Fitting an Antibody Fv to a Charged Surface of XisI

A surface that mixes charged side chains, exposed backbone and small nonpolar patches poses an awkward chemical problem. Water already satisfies its polar groups, so a binder must replace the hydrogen bonds it displaces while covering the greasy parts. The site considered here, a run of loops, strands and helices on the XisI protein from Oscillatoriales, was such a surface.

Target sequence (possibly one domain of the protein): MERINYSQLIQKIITEHSVNDGKNNTEIQLIFDTKRHHYQVLNIGWKEQKRIYGVIIHVDLRDNKIWIQRDGTEIGIANQLITAGVPKKRYCLRISCPL

Starting antibody Fv: VH: EVQLVESGGGLVQPGGSLRLSCAASGFTSGESWTHWVRQAPGKGLEWVARIDLENGDDNYADSVKGRFTISADTSKNTAYLQMNSLRAEDTAVYYCARVDPSDDETRKQYWGQGTLVTVSS VL: DIQMTQSPSSLSASVGDRVTITCRASQDIKGFLAWYQQKPGKAPKLLIYSAKLLLSGVPSRFSGSGSGTDFTLTISSLQPEDFATYYCQQLGRTPKTFGQGTKVEIK

Predicted complex (target, then binder):
């Protein structure tokens, strides 16, 4: 199949948002379940006395469709999918795509 | 209708402190960022700070790091910029901007009207 | 930090002219660039997102191109309401730096 490999594309895209340059006392964790197709980026740590813990990105691949469960990026995961040539019918955002 | 309103600007002496507020109305999404952007009189735009409203992750420009703190109170739909150790070069109009998820393929951006901060002896 | 250099710093043009503004990043920012329009006394207005994506409600005479380090904003036929200052902003890394701006003035 000459189709886009959505699992590889998702991993590439969300890795681009997970760069930790070492300037904060926080850690970016990439959680990739490539068998069940759950892909997350977490930011965990401390900034001074403030606990930082949260999911930045959560994407599922299910039923040949990309489910954007959490998109904490300024650019937008959907916009990156469009640029990569993913048809609109093959993805949905949490605000437009109930489970 | 979505609106952002900045407040808290004014005249302050060098070394002083000021707290800016960015009150939001009409927002329902937690997947967003609030930014502070400033513009010195007659100058260009300078990004200052941002905060992820869902998880509290924050980032700062080098020119303000250690002096400014961005925060949010989601129960009040309000973001804050605490400015300490102010310098003359911090004189600017301060805008807040919010970047939210969109129903279409682009993210929506909202800007307030700006609030003037003057740091002068 | 990523430096954003706009060119030219200002230009004079007439209604109907084709206007091209460039923005160069000091490092690869992929397509993570936005273009803004600002009129005096007003907040900036987002025109183009992700280098090429035109926002809804922005006239089709505006277009963006480029990736990596070199980006261009084009106005195909300048209108009276387009006289403003234009800024690029990179969104690839913090700090989210702006270019110094390009003022477009009536000739």
């Amino acid at each position: 199949m000459e189709r886009i490999n959505y699992s590889q594309l998702i991993q590439k895209i969300i890795t681009e948002h997970s760069v930790n340059d070492g300037k904060n006392n926080t850690e970016i964790q990439l959680i990739f379940d490539t068998k069940r197709h759950h892909y997350q980026v977490l930011n965990i740590g401390w900034k001074e006395q403030k606990r930082i813990y949260g999911v930045i990105i959560h994407v599922d691949l299910r039923d040949n469709k990309i489910w954007i469960q959490r998109d904490g990026t300024e650019i937008g995961i959907a916009n990156q999918l469009i640029t990569a040539g993913v048809p609109k019918k093959r993805y949905c955002l949490r605000i437009s795509c109930p489970l | 209708e979505v609106q952002l309103v900045e407040s808290g600007g004014g005249l302050v002496q060098p070394g002083g402190s000021l707290r800016l507020s960015c009150a939001a109305s009409g927002f329902t999404s937690g997947e967003s960022w609030t930014h502070w952007v400033r513009q010195a009189p007659g100058k260009g735009l300078e990004w200052v700070a941002r905060i992820d409203l869902e998880n509290g992750d924050d980032n700062y420009a080098d020119s303000v790091k250690g002096r400014f703190t961005i925060s949010a109170d989601t129960s009040k739909n309000t973001a804050y910029l605490q400015m300490n150790s102010l310098r003359a070069e911090d004189t600017a109009v301060y805008y807040c901007a919010r970047v939210d998820p969109s129903d279409d393929e682009t993210r929506k951006q909202y800007w307030g009207q700006g609030t003037l901060v003057t740091v002068s002896s | 930090d990523i430096q954003m250099t706009q060119s030219p710093s200002s230009l004079s043009a007439s209604v109907g002219d084709r206007v091209t503004i460039t923005c160069r990043a000091s490092q690869d920012i992929k397509g993570f660039l936005a273009w803004y329009q600002q009129k005096p006394g007003k907040a900036p207005k987002l025109l183009i997102y992700s280098a090429k994506l035109l926002l809804s409600g922005v006239p089709s005479r505006f277009s963006g191109s480029g990736s990596g380090t070199d980006f261009t904003l084009t106005i195909s036929s300048l209108q009276p309401e387009d006289f403003a200052t234009y800024y690029c902003q990179q969104l690839g890394r913090t700090p989210k730096t702006f270019g110094q701006g390009t003022k477009v003035e009536i000739k």

All structures and outcomes were computed, with effects on binding inferred from models of the complex and never measured. Binder residues carry HC or LC, for heavy or light chain, and residues without a prefix belong to the target. Numbering is sequential along each chain and follows no antibody scheme. Each mutant was made from, and compared with, the best design so far, called the incumbent.

The first mutant was HC R107D/LC F32P. HC Arg107, in CDR-H3, had formed a salt bridge with Asp71, hydrogen-bonded to the backbone of Asp71 and Thr73, and lain against Ile75 and Gly76. LC Phe32, in CDR-L1, had rested on His17, Ile75 and Gln80. The pair was predicted to be severely damaging. No reliable binding mode emerged. An acid facing Asp71 and the loss of an aromatic cover for Ile75 were both plausible causes.

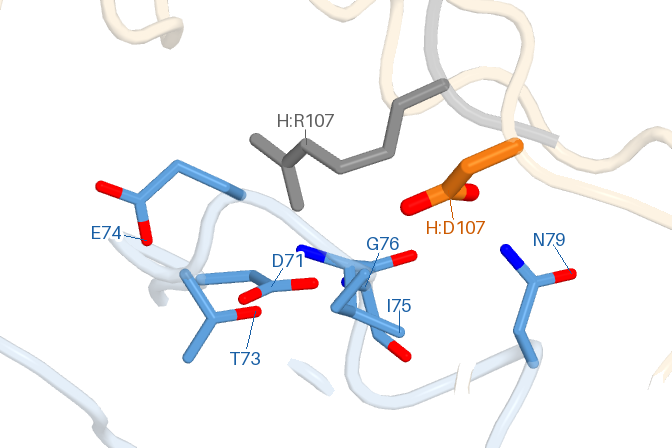
HC R107D near target Asp71, Thr73 and Ile75, with the old side chain gray, the new one orange and target residues blue. Throughout, dashed lines are the polar contacts of just the one model drawn; a bond that most other predictions lack is treated as absent in the text.

HC V99K/LC L53N changed a CDR-H3 valine that grazed Glu74 and a CDR-L2 leucine that leaned on Asn79. Predicted affinity was about the same. HC Lys99 found no lasting partner, despite the nearby acid, and LC Asn53 only brushed Asn79 and Thr83. Hydrogen bonds gained elsewhere may have offset the contacts that HC Glu31 and HC Trp33 lost.

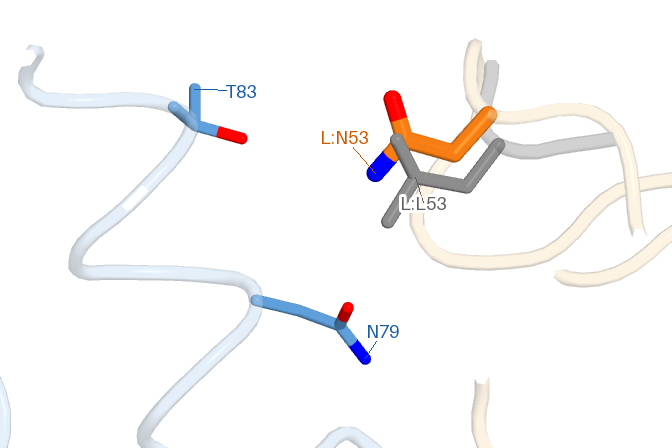
LC L53N beside target Asn79 and Thr83.

HC R107L/LC F32R returned to the arginine at Asp71 and the phenylalanine over Ile75. This mutant was predicted to bind more weakly, and its placement on the target was uncertain. Leucine has no side-chain hydrogen-bond donors, and arginine is a poor match for a partly nonpolar patch, so either could have been responsible.

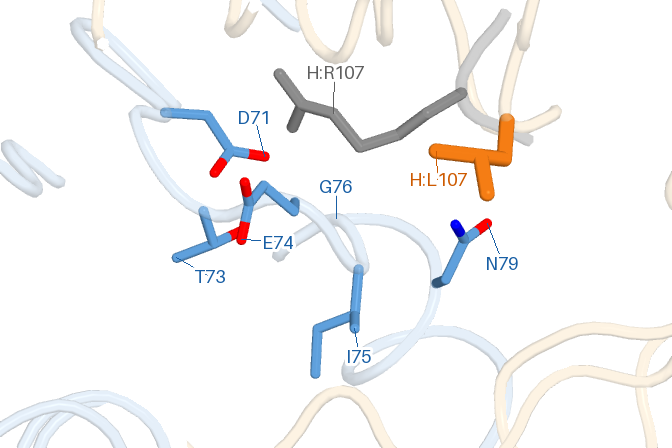
HC R107L with the target segment from Asp71 to Gly76.

In HC E31Y/R50E, the original CDR-H1 glutamate had touched Arg70 and paired with Arg94, while the CDR-H2 arginine had paired with Glu74. The predicted effect was negative. Modelling gave no dependable complex, perhaps because both ion pairs were removed and an acid was put where it could repel Glu74.

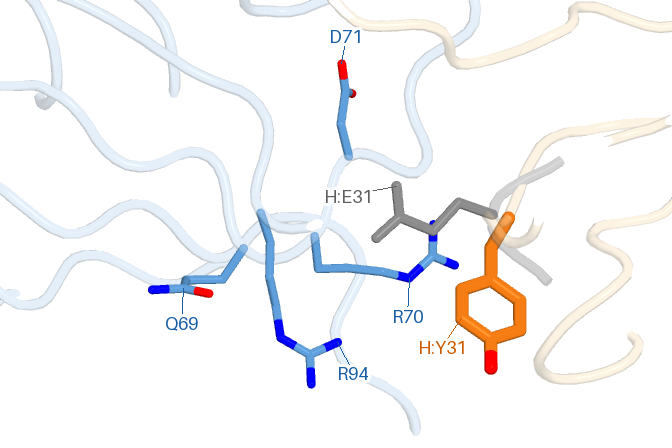
HC E31Y near target Arg70 and Arg94.

HC D52S/N55L altered CDR-H2, where the aspartate had bridged to Arg70 and the asparagine had sat against Gly54. The mutations were predicted to be tolerated. Neither new side chain kept a steady contact, but the Fv shifted, bringing HC Trp33 onto Thr73 and letting HC His35 hydrogen-bond to Glu74. That particular bridge to Arg70 therefore seemed dispensable.

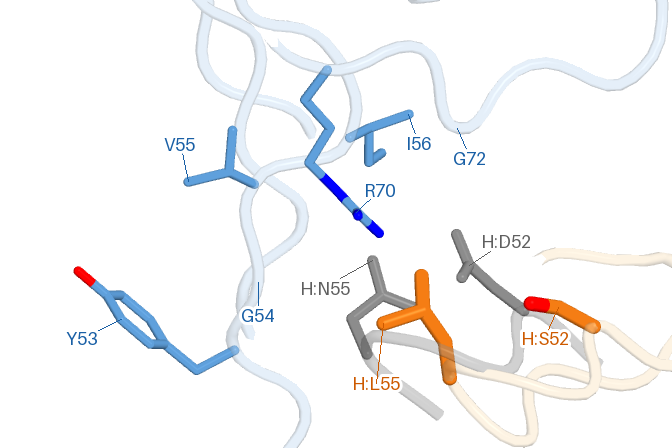
HC D52S/N55L near target Gly54 and Arg70.

Next came HC D57S/V99I. The CDR-H2 aspartate had hydrogen-bonded to Asn43 and paired with Lys47, and the valine had barely reached Glu74. Predicted affinity was higher, and this mutant became the incumbent. HC Ser57 made no persistent contact, whereas HC Ile99 packed against Glu74, which also gained a hydrogen bond from HC His35. Several CDR-H2 contacts lapsed, including the bridge from HC Asp52 to Arg70. A snugger fit around Glu74 may have outweighed them, though neither mutation was tested alone.

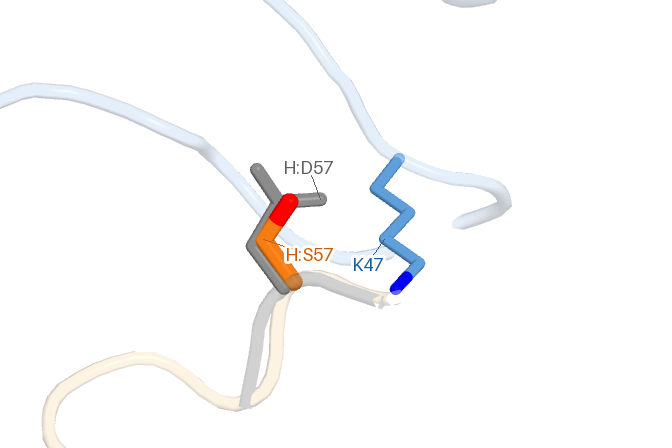
HC D57S near target Lys47, with the old binder laid onto the new pose.

HC R107P/LC Y49F acted on the target's central loop. In the new incumbent, the arginine had paired with Asp71 and bonded to the backbone of Asp71, Thr73 and Glu74, while the framework tyrosine had bonded to the Glu74 backbone and touched Ile75. The mutant was predicted to bind much more weakly. The Fv moved, HC Pro107 held no stable contact, and LC Phe49 lay against Glu74 and Ile75 without a hydrogen bond. Leaving the loop's backbone short of partners was the likely cost.

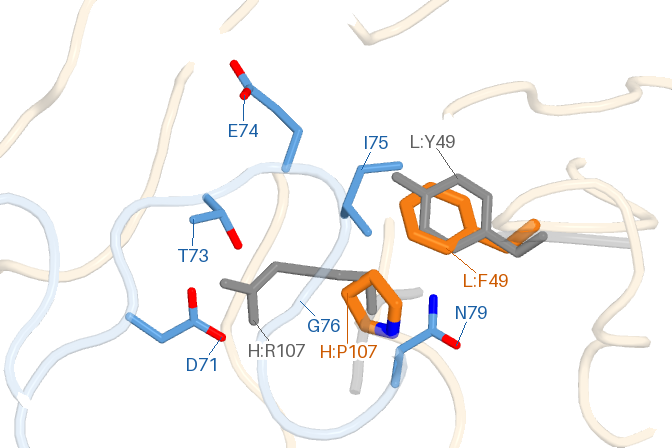
HC R107P/LC Y49F around target Asp71, Thr73, Glu74 and Ile75.

HC T106N/R107K replaced a threonine resting on Asn79 and the same loop-binding arginine, preserving the positive charge. The predicted effect was negative. HC Asn106 scarcely reached Asn79, and HC Lys107 kept only the backbone bond to Thr73. Charge alone was apparently insufficient: arginine's flat guanidinium can donate hydrogen bonds across a span that lysine's amine cannot cover. The threonine mutation may also have contributed.

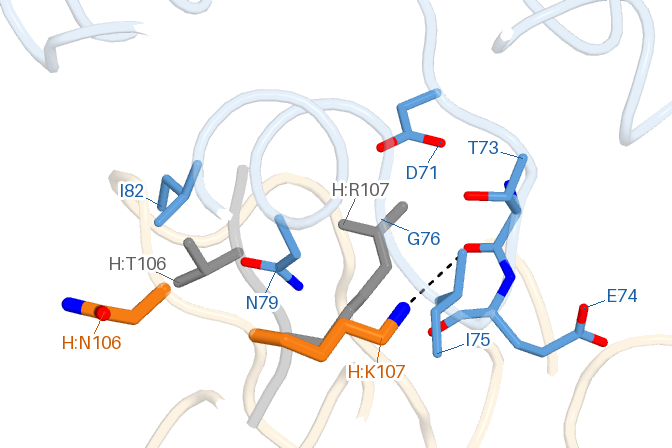
HC T106N/R107K near target Asp71, Thr73 and Asn79.

HC D104T/LC K30G removed a CDR-H3 aspartate in light contact with Lys88, Tyr91 and Leu93, and a CDR-L1 lysine lying against Glu16. Predicted affinity fell. HC Thr104 merely skimmed Leu93, and LC Gly30 had no regular contact. Each mutation took away a charge near an opposite one, which may explain the loss.

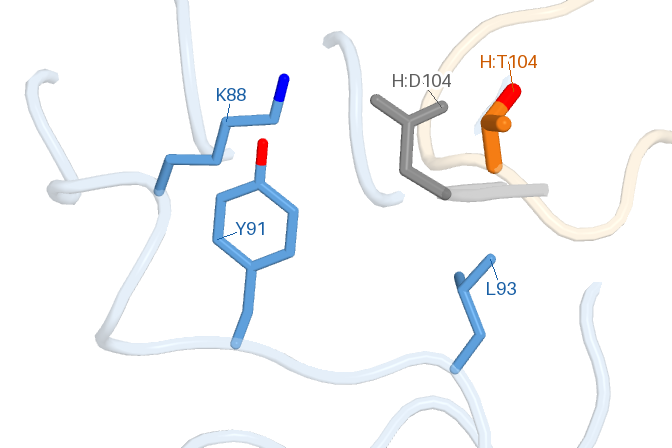
HC D104T near target Lys88, Tyr91 and Leu93.

HC E31R/LC K30F exchanged the glutamate, by then paired with Arg70, and the lysine on Glu16. The combination was predicted to be advantageous and became the incumbent. LC Phe30 spread over Glu16 and Val19, and LC Arg93 also reached Val19. HC Arg31, however, sat close to the like-charged Arg70, which offered no explanation for a gain. Added nonpolar contact was the more plausible source, but the two effects were not separated.

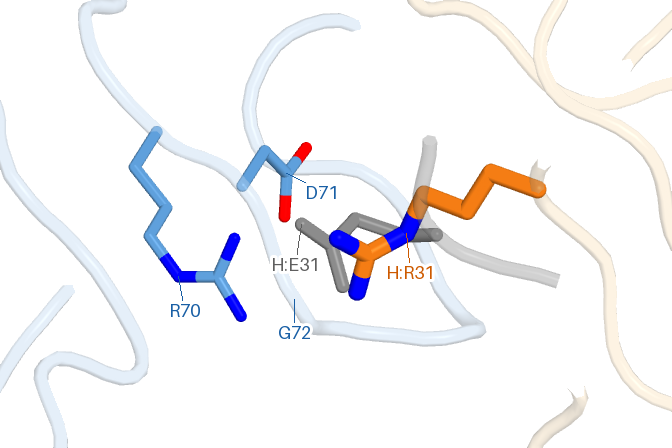
HC E31R near target Arg70, Asp71 and Gly72.

HC R31Y/LC F30N then replaced both newcomers, the arginine near Arg70 and the ring over Glu16 and Val19. The predicted effect was strongly negative. HC Tyr31 settled against Asp71, LC Asn30 hardly touched Glu16, and CDR-H3 rearranged, losing a salt bridge between HC Asp104 and Lys88. Relieving the like-charge contact did not rescue the mutant, possibly because the lost packing and disturbed loop mattered more.

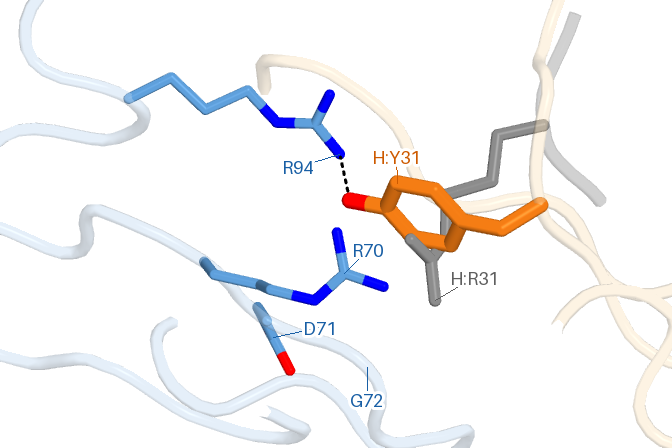
HC R31Y near target Arg70 and Asp71.

LC F30Y/F32G changed both CDR-L1 phenylalanines, the first on Glu16 and Val19 and the second on Glu16, His17 and Ile75. This pair was predicted to be damaging. The Fv shifted, with LC Tyr30 meeting Lys12, Ile13 and Glu16 and bonding through its backbone to Gln80, while LC Gly32 only grazed Ile75 and Gln80. The new contacts probably could not replace the missing ring, and the bridge to Lys88 was again lost.

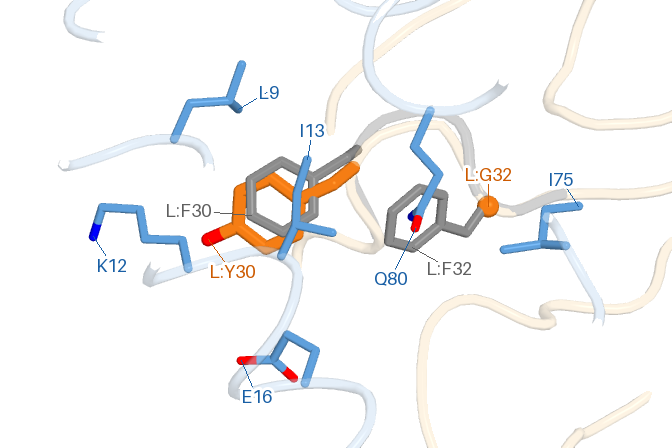
LC F30Y/F32G near target Lys12, Glu16, Ile75 and Gln80, with the old binder laid onto the new pose.

In HC E54D/T106M, the CDR-H2 glutamate had paired with Arg70 and the threonine had touched Asn79. Predicted affinity was essentially unchanged. The shorter HC Asp54 kept the salt bridge, and HC Met106 extended across Ala78, Asn79 and Ile82. Either acid could apparently reach Arg70.

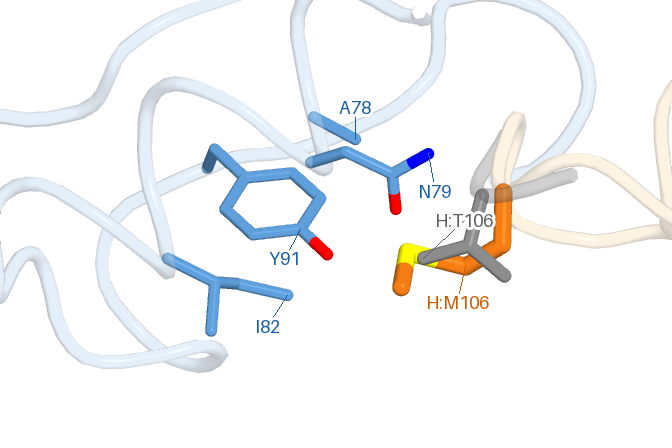
HC T106M near target Ala78, Asn79 and Ile82.

HC T106M alone isolated the replacement of the threonine on Asn79. It was predicted to be tolerated, without benefit. Methionine again covered Ala78, Asn79 and Ile82, while the bridge from HC Asp58 to Lys47 disappeared. Wider contact need not mean tighter predicted binding, perhaps because immobilizing a flexible side chain has its own price.

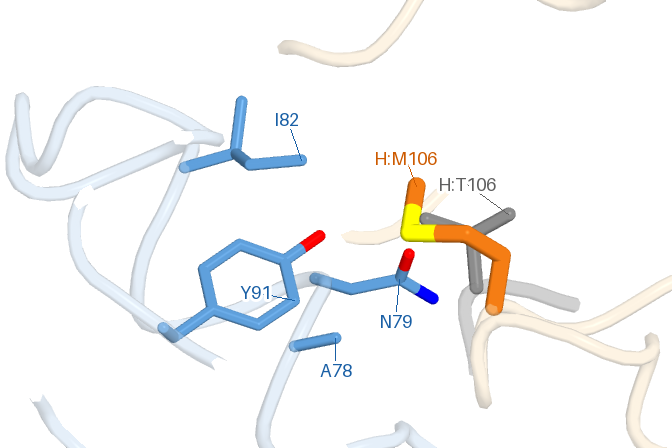
HC T106M as a single mutation, beside target Ala78, Asn79 and Ile82.

LC R93G deleted a CDR-L3 side chain that had rested on Val19. The predicted effect was neutral. Glycine made no steady contact, and LC Lys96 lost a salt bridge to Glu74, so neither interaction appeared essential.

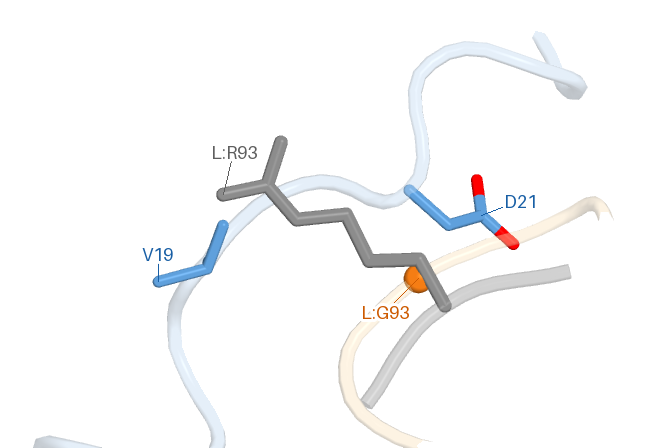
LC R93G near target Val19 and Asp21.

HC R50D/E105F replaced the arginine paired with Glu74 and a CDR-H3 glutamate that touched Leu93 while lying near the like-charged Asp71. The mutant was predicted to bind more weakly. HC Phe105 packed widely against Ala78, Ile82, Lys88 and Tyr91, but HC Asp50 now faced Glu74, and HC Asp104 left Lys88 and approached Asp71. Repulsion between acids probably outweighed any gain in packing, consistent with the earlier mutant bearing an acid at HC position 50.

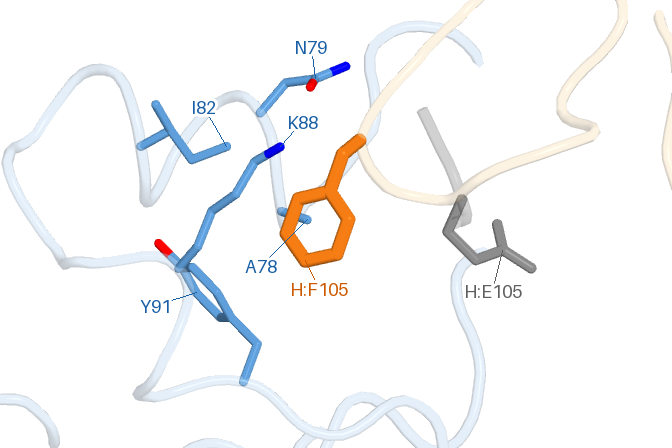
HC E105F near target Ala78, Ile82, Lys88 and Tyr91, with the old binder laid onto the new pose.

HC E105G stripped the side chain from that same glutamate beside Asp71 and Leu93. Predicted affinity rose, making this mutant the incumbent. Glycine only lightly touched Asp71, Gly76, Ala78 and Leu93. The gain belonged to this one mutation and probably reflected relief of repulsion, together with more room or backbone freedom for CDR-H3.

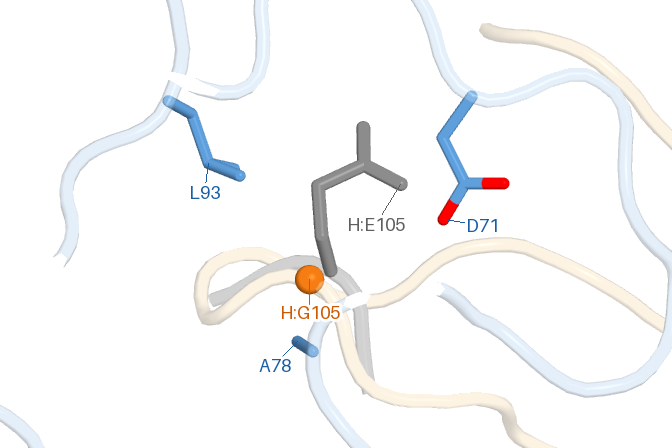
HC E105G near target Asp71, Ala78 and Leu93.

HC G105R put a long cation in place of that glycine, which had skimmed Asp71 and its neighbors. It was predicted to be damaging. Arginine formed no bridge to Asp71 and only brushed Ala78, Asn79, Ile82 and Leu93, while HC Asp104 lost Lys88. As in the phenylalanine mutant, bulk here may have pushed the adjacent aspartate out of place.

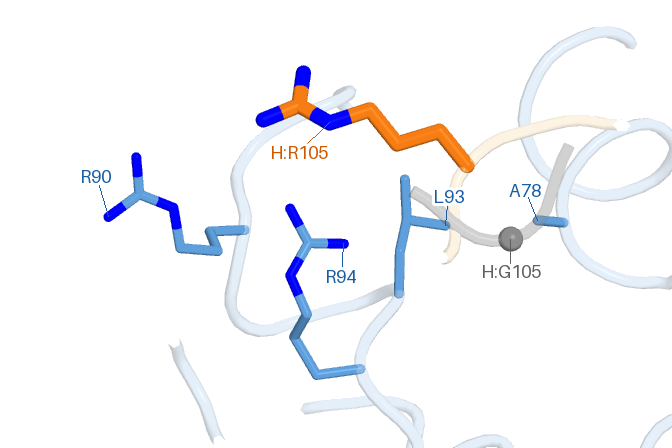
HC G105R near target Ala78 and Leu93.

The best design overall was thus the HC E105G mutant, carrying HC E31R/D57S/V99I/E105G and LC K30F. It was predicted to bind far more tightly than the starting Fv, with a confidently modelled interface.

Its sequence: VH: EVQLVESGGGLVQPGGSLRLSCAASGFTSGRSWTHWVRQAPGKGLEWVARIDLENGSDNYADSVKGRFTISADTSKNTAYLQMNSLRAEDTAVYYCARIDPSDDGTRKQYWGQGTLVTVSS VL: DIQMTQSPSSLSASVGDRVTITCRASQDIFGFLAWYQQKPGKAPKLLIYSAKLLLSGVPSRFSGSGSGTDFTLTISSLQPEDFATYYCQQLGRTPKTFGQGTKVEIK

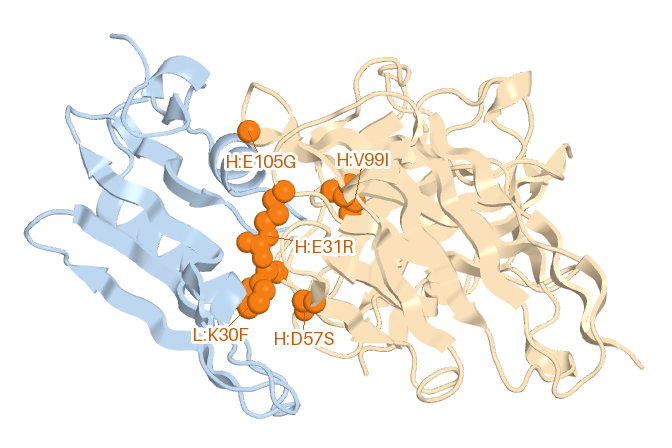
The whole final complex, with the target pale blue, the binder pale orange and side chains that differ from the start as orange spheres.

Taken together, the predictions favored a binder built around the target loop from Asp71 to Gly76. They favored arginine at HC 107, pairing with Asp71 and bonding to the backbone; every mutant lacking it fared worse, although each carried a second mutation. Glu74 was best surrounded by HC Arg50, HC His35, HC Trp33 and HC Ile99, with LC Tyr49 bonding to its backbone. Phenylalanines at LC 30 and 32 suited the surface formed by Glu16, His17 and Ile75. CDR-H3 did best with glycine at HC 105 and an aspartate at HC 104 free to reach Lys88.

The models were more permissive at HC 52, 54, 55 and 106 and LC 53 and 93, and did not establish what HC Arg31 contributed. They argued against placing acids beside Asp71 or Glu74, shrinking the CDR-L1 rings, or adding bulk at HC 105.